# Tuning a minibinder against ATP synthase subunit delta

The binder covers a mostly helical surface of ATP synthase subunit delta from Bacillota. Leucine, isoleucine, valine and phenylalanine side chains form a hydrophobic patch there, with charged and polar residues on the surrounding helices and loops.

The target sequence, which may be one domain of the protein: MVESLQPYGQALYDVAKETNKEAEYLHILEELCRIWKREKDFVLVLSHPKISKTKKKKLLMNLFSSQLDPTLMQTLLVFTEHGVVFALPKIFEAYQKCYQEDHNIELVLVKSASALSAEQVDSLTKMLEKKLQKKVSLTVKIEPELIAGLRVQAGNLVLDNTLLSSLETIKEKITS

The starting design, a minibinder of 77 residues: SFKFDFEDKSELAILALFIVIGLILLRFNKGSKEEVIEKAYKIAKDFMEDDDDFDEEFLEEAYEEFKKYFDELDDDQ

Backbone model:
């Protein structure tokens, strides 16, 4: 799969890293992306072919410059000049991948039939960190369609706790 | 789908611009409704006034409708 916006995410990460603000920018960009996702009419303005880049830049400055550091604000203006600022959520996905790679963090998706307690999340995180030899950031999604157990996805690797439970049960019966 | 057309410059199109600006300001900058209403006017006017066929009367009419809309918003919405 080709990530056409990867260079913009990498450039944004490099800028943040030079000032040691890569974690701070994660939080700020997440908030900005919520705006992009919620306010569809705003995104239509940013992508509109009849609205000049100068007008788009002025709008962004007027809305955000008081709340963003000058470096991040300037980067948004560069994205506007290149015609990609409307796709900020996709640029942020690329930024997140750069952050995860640089900090050796594995993003793990846990699909569960029911909610997990804080203790269960912590135990699962520590177990996965031991198995993967990486820091782990868990996201839990509740999928009632899973009849029982957990499904854990780390990149392309998928672990199915129901399968693991079945294998352990069979192993115990054989060795007892 | 929303069709924003600067060629039309209708009161409805300008009202839509005011509402977008106002909602972003309210949610991102933590201003009072009064501060947001005033800032939204300045931003929308600055955005529109560079156009050759800018109609200040349509802007003012849309602004009055925008103020009514914003005064009626539920703070928790």
């Amino acid at each position: 799969m080709v990530e056409s916006l990867q260079p913009y995410g990498q450039a944004l990460y490099d800028v943040a890293k030079e000032t040691n603000k890569e974690a701070e920018y994660l939080h700020i960009l997440e908030e900005l992306c919520r705006i992009w996702k919620r306010e569809k009419d705003f995104v239509l303005v940013l992508s509109h072919p009849k609205i000049s880049k100068t007008k788009k830049k002025k709008l962004l400055m007027n809305l955000f410059s008081s709340q963003l550091d000058p470096t991040l604000m300037q980067t948004l203006l560069v994205f506007t000049e290149h015609g990609v600022v409307f796709a900020l959520p996709k640029i942020f996905e690329a930024y997140q991948k750069c952050y995860q790679e640089d900090h050796n963090i594995e993003l793990v998706l846990v699909k569960s039939a029911s909610a997990l307690s804080a203790e269960q999340v912590d135990s699962l995180t520590k177990m996965l960190e031991k198995k993967l030899q990486k820091k782990v950031s868990l996201t839990v999604k509740i999928e009632p369609e899973l009849i029982a157990g957990l499904r854990v996805q780390a990149g392309n690797l998928v672990l199915d706790n129901t399968l693991l439970s079945s294998l352990e049960t069979i192993k115990e019966k054989i060795t007892s | 789908s929303f069709k924003f057309d600067f060629e039309d410059k209708s009161e409805l199109a300008i009202l839509a611009l005011f509402i977008v600006i106002g909602l972003i300001l309210l949610r991102f900058n933590k201003g009072s409704k009064e501060e947001v209403i005033e800032k939204a006017y300045k931003i929308a006017k600055d955005f529109m006034e560079d156009d050759d066929d800018f109609d200040e009367e349509f802007l003012e009419e849309a602004y009055e409708e925008f103020k009514k809309y914003f005064d009626e918003l539920d703070d928790d919405q």

All structures and effects described here are computed, and none has been confirmed by experiment. Each candidate is built from the working design, the best so far, and compared with it. Target residues are labelled as such, and all others belong to the binder.

## 1. F4Y and I24N

This pair is predicted to impair binding severely, and the candidate has no reliable bound structure. In the working design, loop residue F4 only grazes target H48 and I51, whereas I24 in helix 1 rests against target I35, F42, L63 and F64. A polar amide would be costly to bury in that hydrophobic cluster, making I24N the likelier cause, though the two mutations are not separated. Both are dropped.

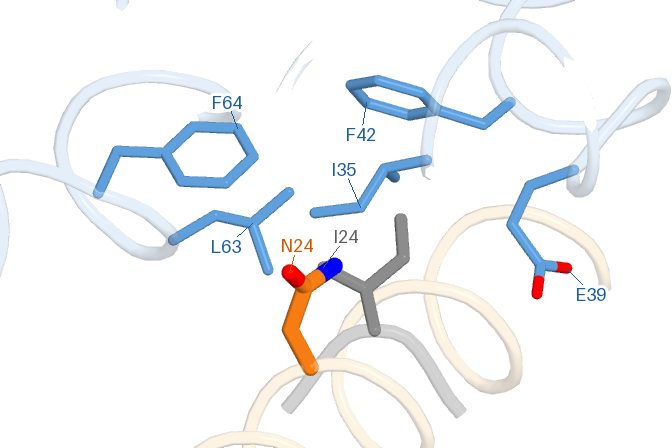
Close-up of I24N with target I35, E39, F42, L63 and F64, showing the old side chain in gray, the new one in orange and target residues in blue. Dashes in these pictures mark polar contacts in a single prediction; the text follows the consensus of the predictions, so the two can differ.

## 2. I24F and D46Q

Together these mutations are expected to reduce affinity sharply, again leaving the binding mode uncertain. Phenylalanine keeps position 24 hydrophobic, but its ring may not fit where isoleucine does. D46, in helix 2, forms a salt bridge with target K58 and a hydrogen bond to target N62, and glutamine removes its charge. Either change could be responsible, and neither is kept.

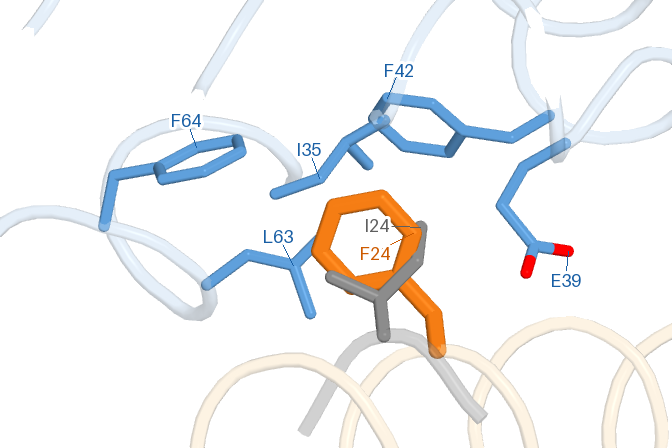
Close-up of I24F with target I35, E39, F42, L63 and F64.

## 3. I21G and R27Y

The combination is predicted to be very harmful, with no trustworthy complex to inspect. Both positions lie in helix 1. I21 leans on target L59, and glycine removes that side chain while also favoring a helix less. R27 pairs with target E39 and lies against the similarly charged target R38, so tyrosine gives up an attraction along with a possible repulsion. The working design stays as it is.

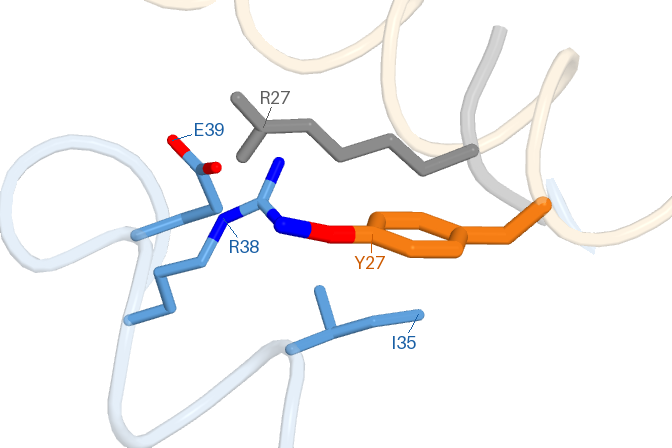
Close-up of R27Y with target I35, R38 and E39.

## 4. I21V and R27F

These two mutations are expected to reduce affinity. The shorter V21 only brushes target L59 and L63, where I21 sits firmly on target L59. F27 loses the salt bridge to target E39 and makes little contact with target R38. Thinner packing plausibly explains the loss, but it cannot be divided between the two sites. The candidate is set aside.

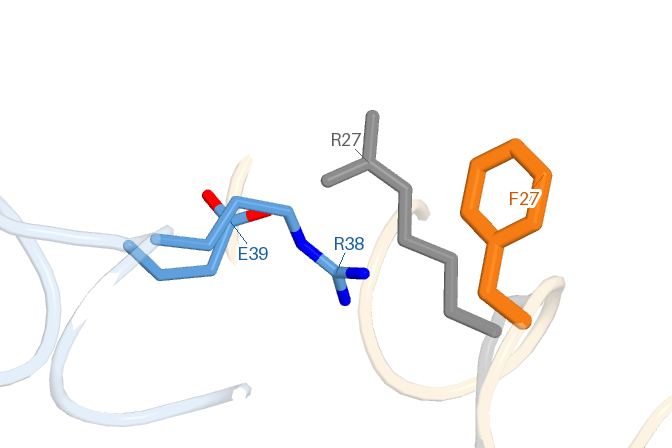
Close-up of R27F with target R38 and E39.

## 5. L25K and D46T

Here the mutations are predicted to impair binding greatly, and no dependable bound arrangement emerges. L25 in helix 1 normally covers target L63, a nonpolar partner poorly suited to lysine's charge. Threonine at 46 cannot form aspartate's salt bridge with target K58, and its branching is less favorable in a helix. Both are credible causes, and both are discarded.

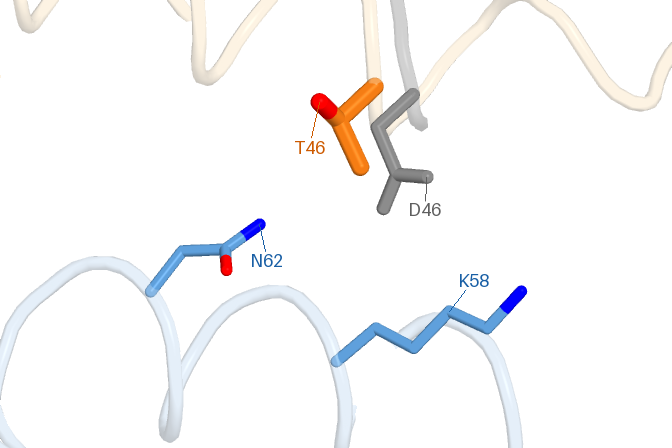
Close-up of D46T with target K58 and N62.

## 6. F6L

F6L is predicted to be harmless, with no clear gain. In the N-terminal loop, F6 lies against target I51, and leucine keeps that contact while also reaching target V45. An aliphatic side chain appears to serve this hydrophobic spot about as well as a ring. The working design retains F6.

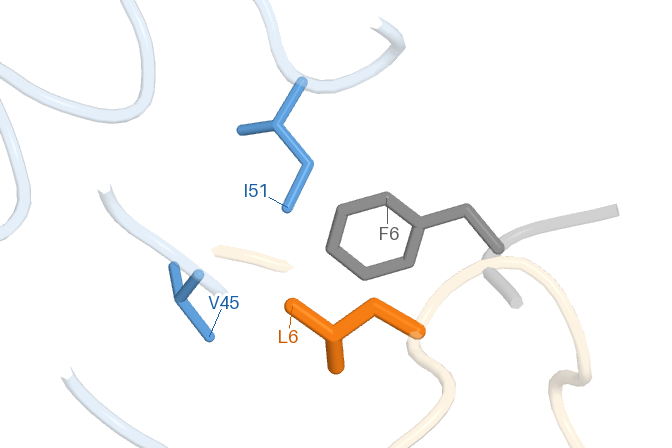
Close-up of F6L with target V45 and I51.

## 7. F2E and D46W

A large reduction in affinity is expected from this pair, which cannot be placed on the target with confidence. Loop residue F2 rests on target D41, so glutamate could bring two negative charges together. Tryptophan at 46 puts a bulky ring where a small acid engages target K58 and N62. Every change at 46 so far has had a companion mutation, so its own effect remains unknown. Neither mutation is adopted.

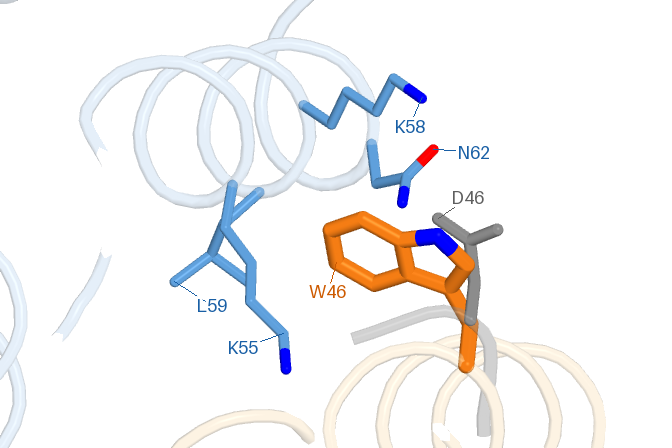
Close-up of D46W with target K55, K58, L59 and N62.

## 8. V20T

V20T is predicted to improve binding. Threonine has nearly the shape of valine and preserves this helix 1 position's contact with target F42, while nearby I24 gains contact with target E39. A hydroxyl may suit this border between hydrophobic and acidic surface, although no new hydrogen bond appears in this candidate and the explanation is tentative. T20 enters the working design.

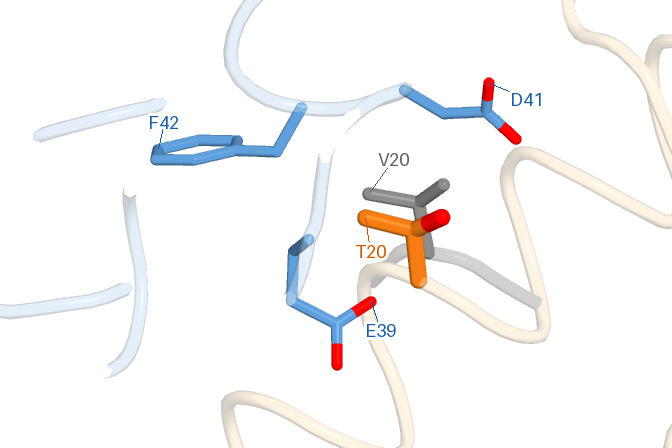
Close-up of V20T with target E39, D41 and F42.

## 9. F28Y

This mutation is predicted to be harmful. F28, near the end of helix 1, nestles among target L32, I35, F64, Q67 and L68. Tyrosine keeps most of these neighbors but exchanges target L68 for target E31. Its hydroxyl may be awkward to accommodate in a largely nonpolar pocket, shifting the ring. F28 stays.

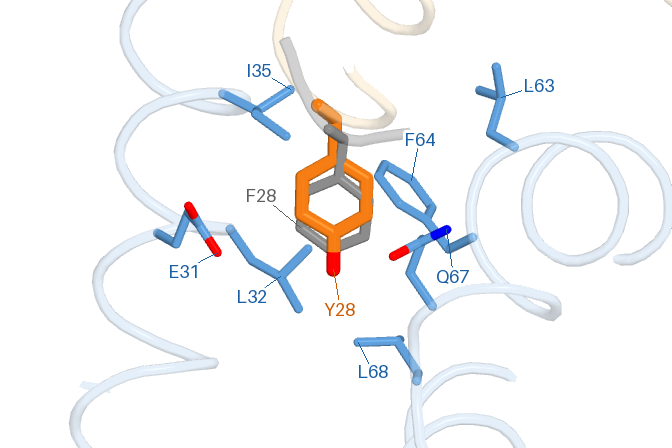
Close-up of F28Y with target E31, L32, I35, L63, F64, Q67 and L68.

## 10. R27Y and F28M

The pair is expected to leave affinity about the same. Y27 trades the salt bridge with target E39 for a hydrogen bond to target E31 and lies against target I35 and R38. M28 reaches only target I35 and F64, while K30 gains a hydrogen bond to target S66 and contact with target Q67. These gains may offset the reduced packing at 28. Neither mutation is carried forward.

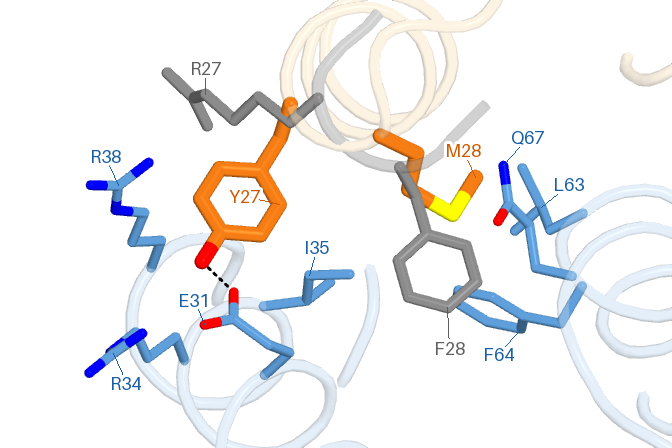
Close-up of F28M and R27Y with target E31, R34, I35, R38, L63, F64 and Q67.

## 11. F6D and D51G

These loop mutations are predicted to impair binding severely, and the candidate's placement is unreliable. F6 contacts target H48 and I51 in the working design, and aspartate, unlike the tolerated leucine, offers little nonpolar surface to them. D51G removes a salt bridge with target K55 and probably loosens the loop after helix 2. The two effects are not separated, and the pair is dropped.

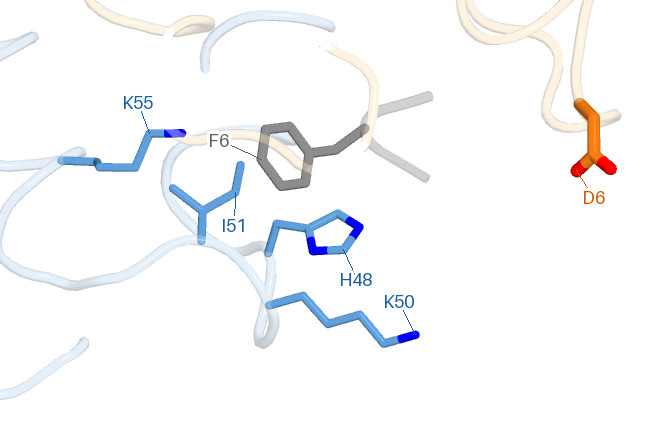
Close-up of F6D, with the variant laid onto the earlier design's pose, beside target H48, K50, I51 and K55.

## 12. R27Y

On its own, R27Y is predicted to be harmless. Tyrosine again donates a hydrogen bond to target E31 and lies against target I35 and R38, and T20 gains a hydrogen bond to target E39. These contacts seem to compensate for the lost salt bridge, but bring no advantage, so R27 stays.

This result points to I21G as the main problem in candidate 3, although that candidate lacks T20. It also suggests that F28M costs little in candidate 10, at least beside Y27.

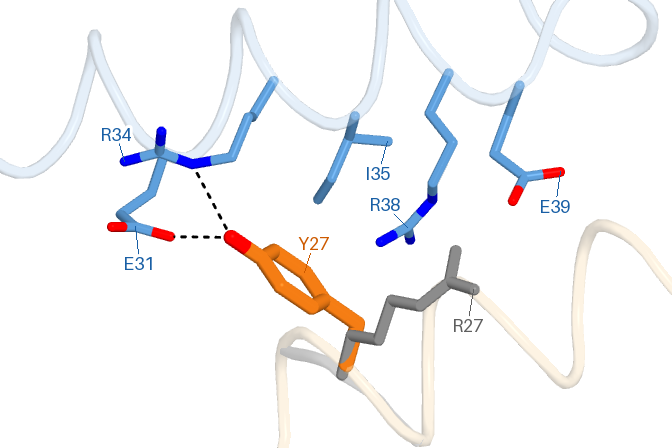
Close-up of R27Y with target E31, R34, I35, R38 and E39.

## 13. L23R and D46E

Together these mutations are expected to enhance affinity. L23 in helix 1 simply rests on target E39, whereas R23 keeps that contact and adds a salt bridge, despite approaching the positive target R38. R27 gives up its own bridge to target E39 and moves toward target R34 and I35, and T20 forms a hydrogen bond to target E39.

In helix 2, the longer E46 makes a hydrogen bond to target N62 in place of the salt bridge with target K58, so that bridge appears dispensable. Better pairing around target E39 is a plausible source of the gain, but neither mutation is tested alone. Both join the working design.

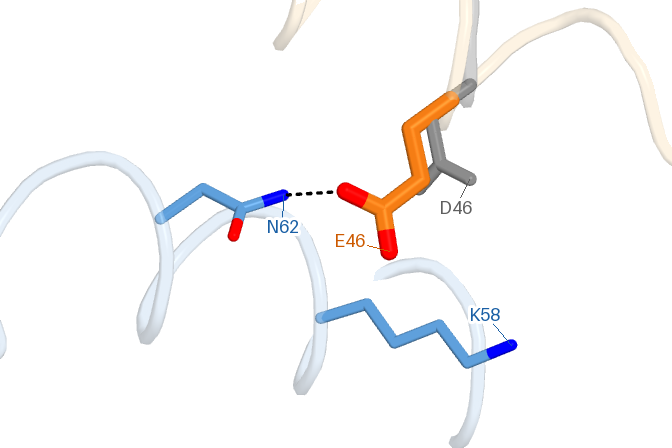
Close-up of D46E with target K58 and N62.

## 14. L17F and L59F

This pair is predicted to be helpful. L17 in helix 1 has no lasting contact with the target, and F17 only skims target V45 and L59. The binder's own position 59, in helix 3, makes no steady contact with either side chain. Elsewhere, I21 gains packing on target L63, and T20 now rests against target E39 without its hydrogen bond.

These small changes do not clearly explain the gain. The larger rings might adjust how the binder's helices sit together, but that is conjecture. Both mutations are carried forward.

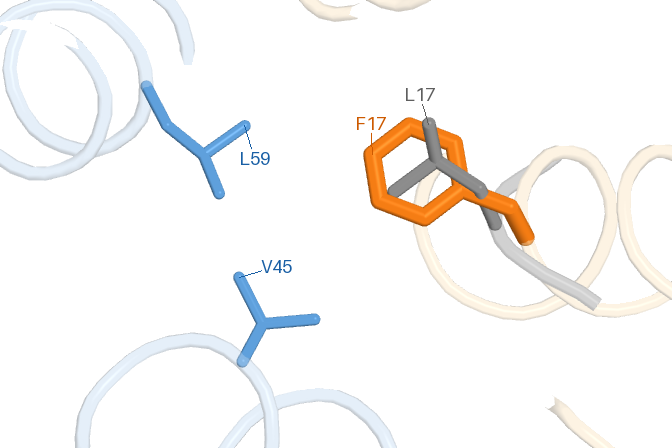
Close-up of L17F with target V45 and L59.

## 15. F4L and F70I

Little change in affinity is expected from these mutations. F4 now lies on target D41 and V45, and the smaller leucine keeps only target D41. Position 70 in helix 3 has no regular target contact before or after. E7 also loses its packing on target H48, and T20 its packing on target E39, which suggests that these contacts individually contribute little. The working design is unchanged.

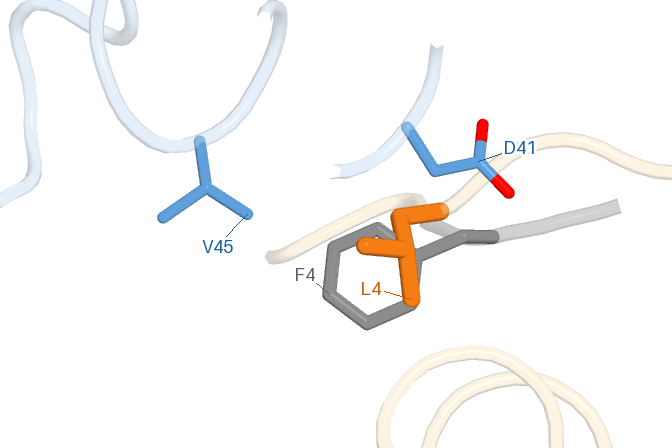
Close-up of F4L with target D41 and V45.

## 16. F70I

Taken alone, F70I is predicted to be harmless. Neither side chain engages the target steadily, and the one interface change is the loss of a hydrogen bond from N29 to target S66. This implies that F4L is also roughly neutral in candidate 15, with no large opposing effects cancelling out. F70 is retained.

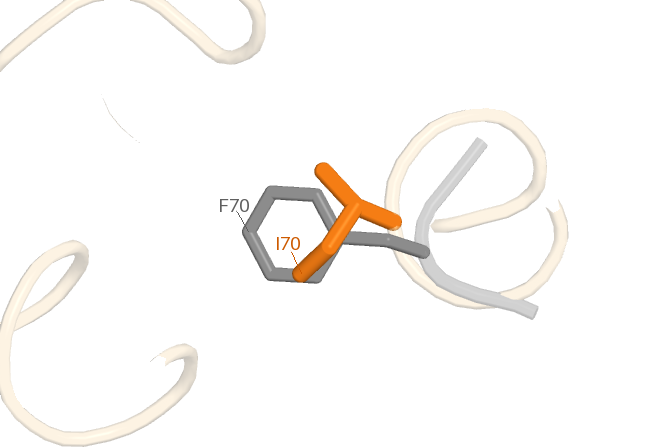
Close-up of F70I, with no target residue near enough to be drawn.

## 17. I24L

I24L is expected to reduce affinity greatly. I24 touches target I35, E39, F42, L63 and F64, but leucine loses target I35 and F64. T20 also loses contact with target E39, a change already tolerated in candidate 15.

Leucine and isoleucine have the same size and similar hydrophobicity, so the likely difference is shape: isoleucine branches closer to the backbone and apparently fills this site better. That reading also fits the poor predictions for the candidates carrying N24 and F24. I24 stays.

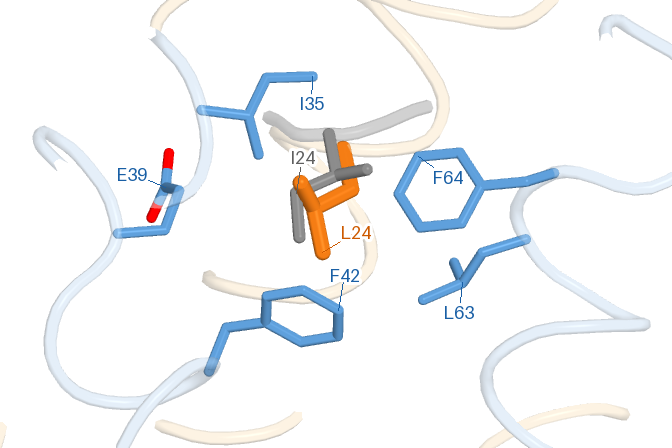
Close-up of I24L with target I35, E39, F42, L63 and F64.

## 18. F4L and D51F

The two mutations are predicted to be harmless overall. L4 makes only glancing contact with target D41 and V45, and E7 loses its packing on target H48. F51 replaces the salt bridge to target K55 with packing against that lysine, while neighboring D50 takes over the charge pairing. This substitution may explain the tolerance, and it shows that position 51 need not be acidic in this setting. Neither mutation is kept.

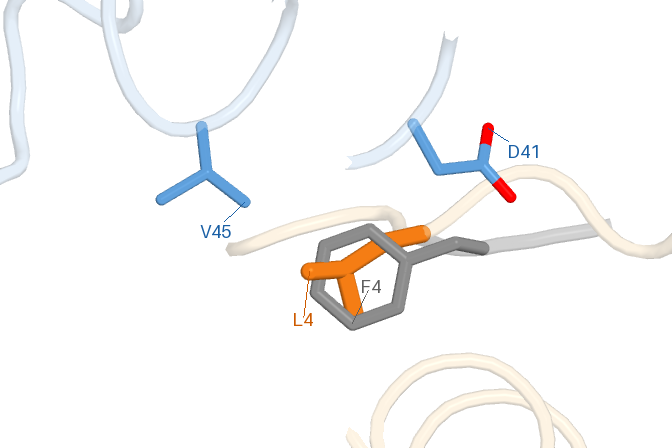
Close-up of F4L with target D41 and V45.

## The resulting design

The best design is candidate 14, which carries L17F, V20T, L23R, D46E and L59F. It is predicted to bind far better than the starting design, and its interface is modelled with confidence.

Its sequence: SFKFDFEDKSELAILAFFITIGRILLRFNKGSKEEVIEKAYKIAKEFMEDDDDFDEEFFEEAYEEFKKYFDELDDDQ

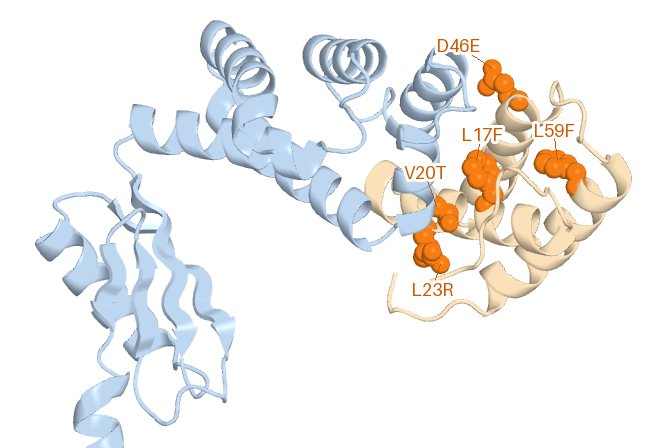
The whole final complex, with the target in pale blue, the binder in pale orange and the side chains that differ from the start as orange spheres.

## What this target wants from a binder

The predictions favor a closely fitted hydrophobic face on helix 1. The clearest requirement is isoleucine at 24, set among target I35, F42, L63 and F64, where even leucine is strongly disfavored. Position 28 suits a nonpolar side chain, with phenylalanine preferred to tyrosine and methionine tolerated alongside Y27. I21 and L25 cover target L63 and are best left large and hydrophobic, though that evidence comes from paired mutations. F47 in helix 2 packs against target V45, I51, K55 and L59 but is never varied.

At the rim, the predictions favor threonine at 20, beside target E39 and F42. They also favor R23, facing target E39, together with E46, facing target N62. F17 and F59 help as a pair for reasons the contacts leave unclear. Positions 4 and 6 accept phenylalanine or leucine, and position 27 accepts arginine or tyrosine. Target K55 keeps an acidic partner in the tolerated variants, supplied by D51 or D50.

The changes to avoid are reshaping position 24 and adding a hydroxyl at 28. With less certainty, the predictions also argue against shrinking position 21, placing charges at the hydrophobic contacts made by 2, 6 and 25, and removing the acid at 46.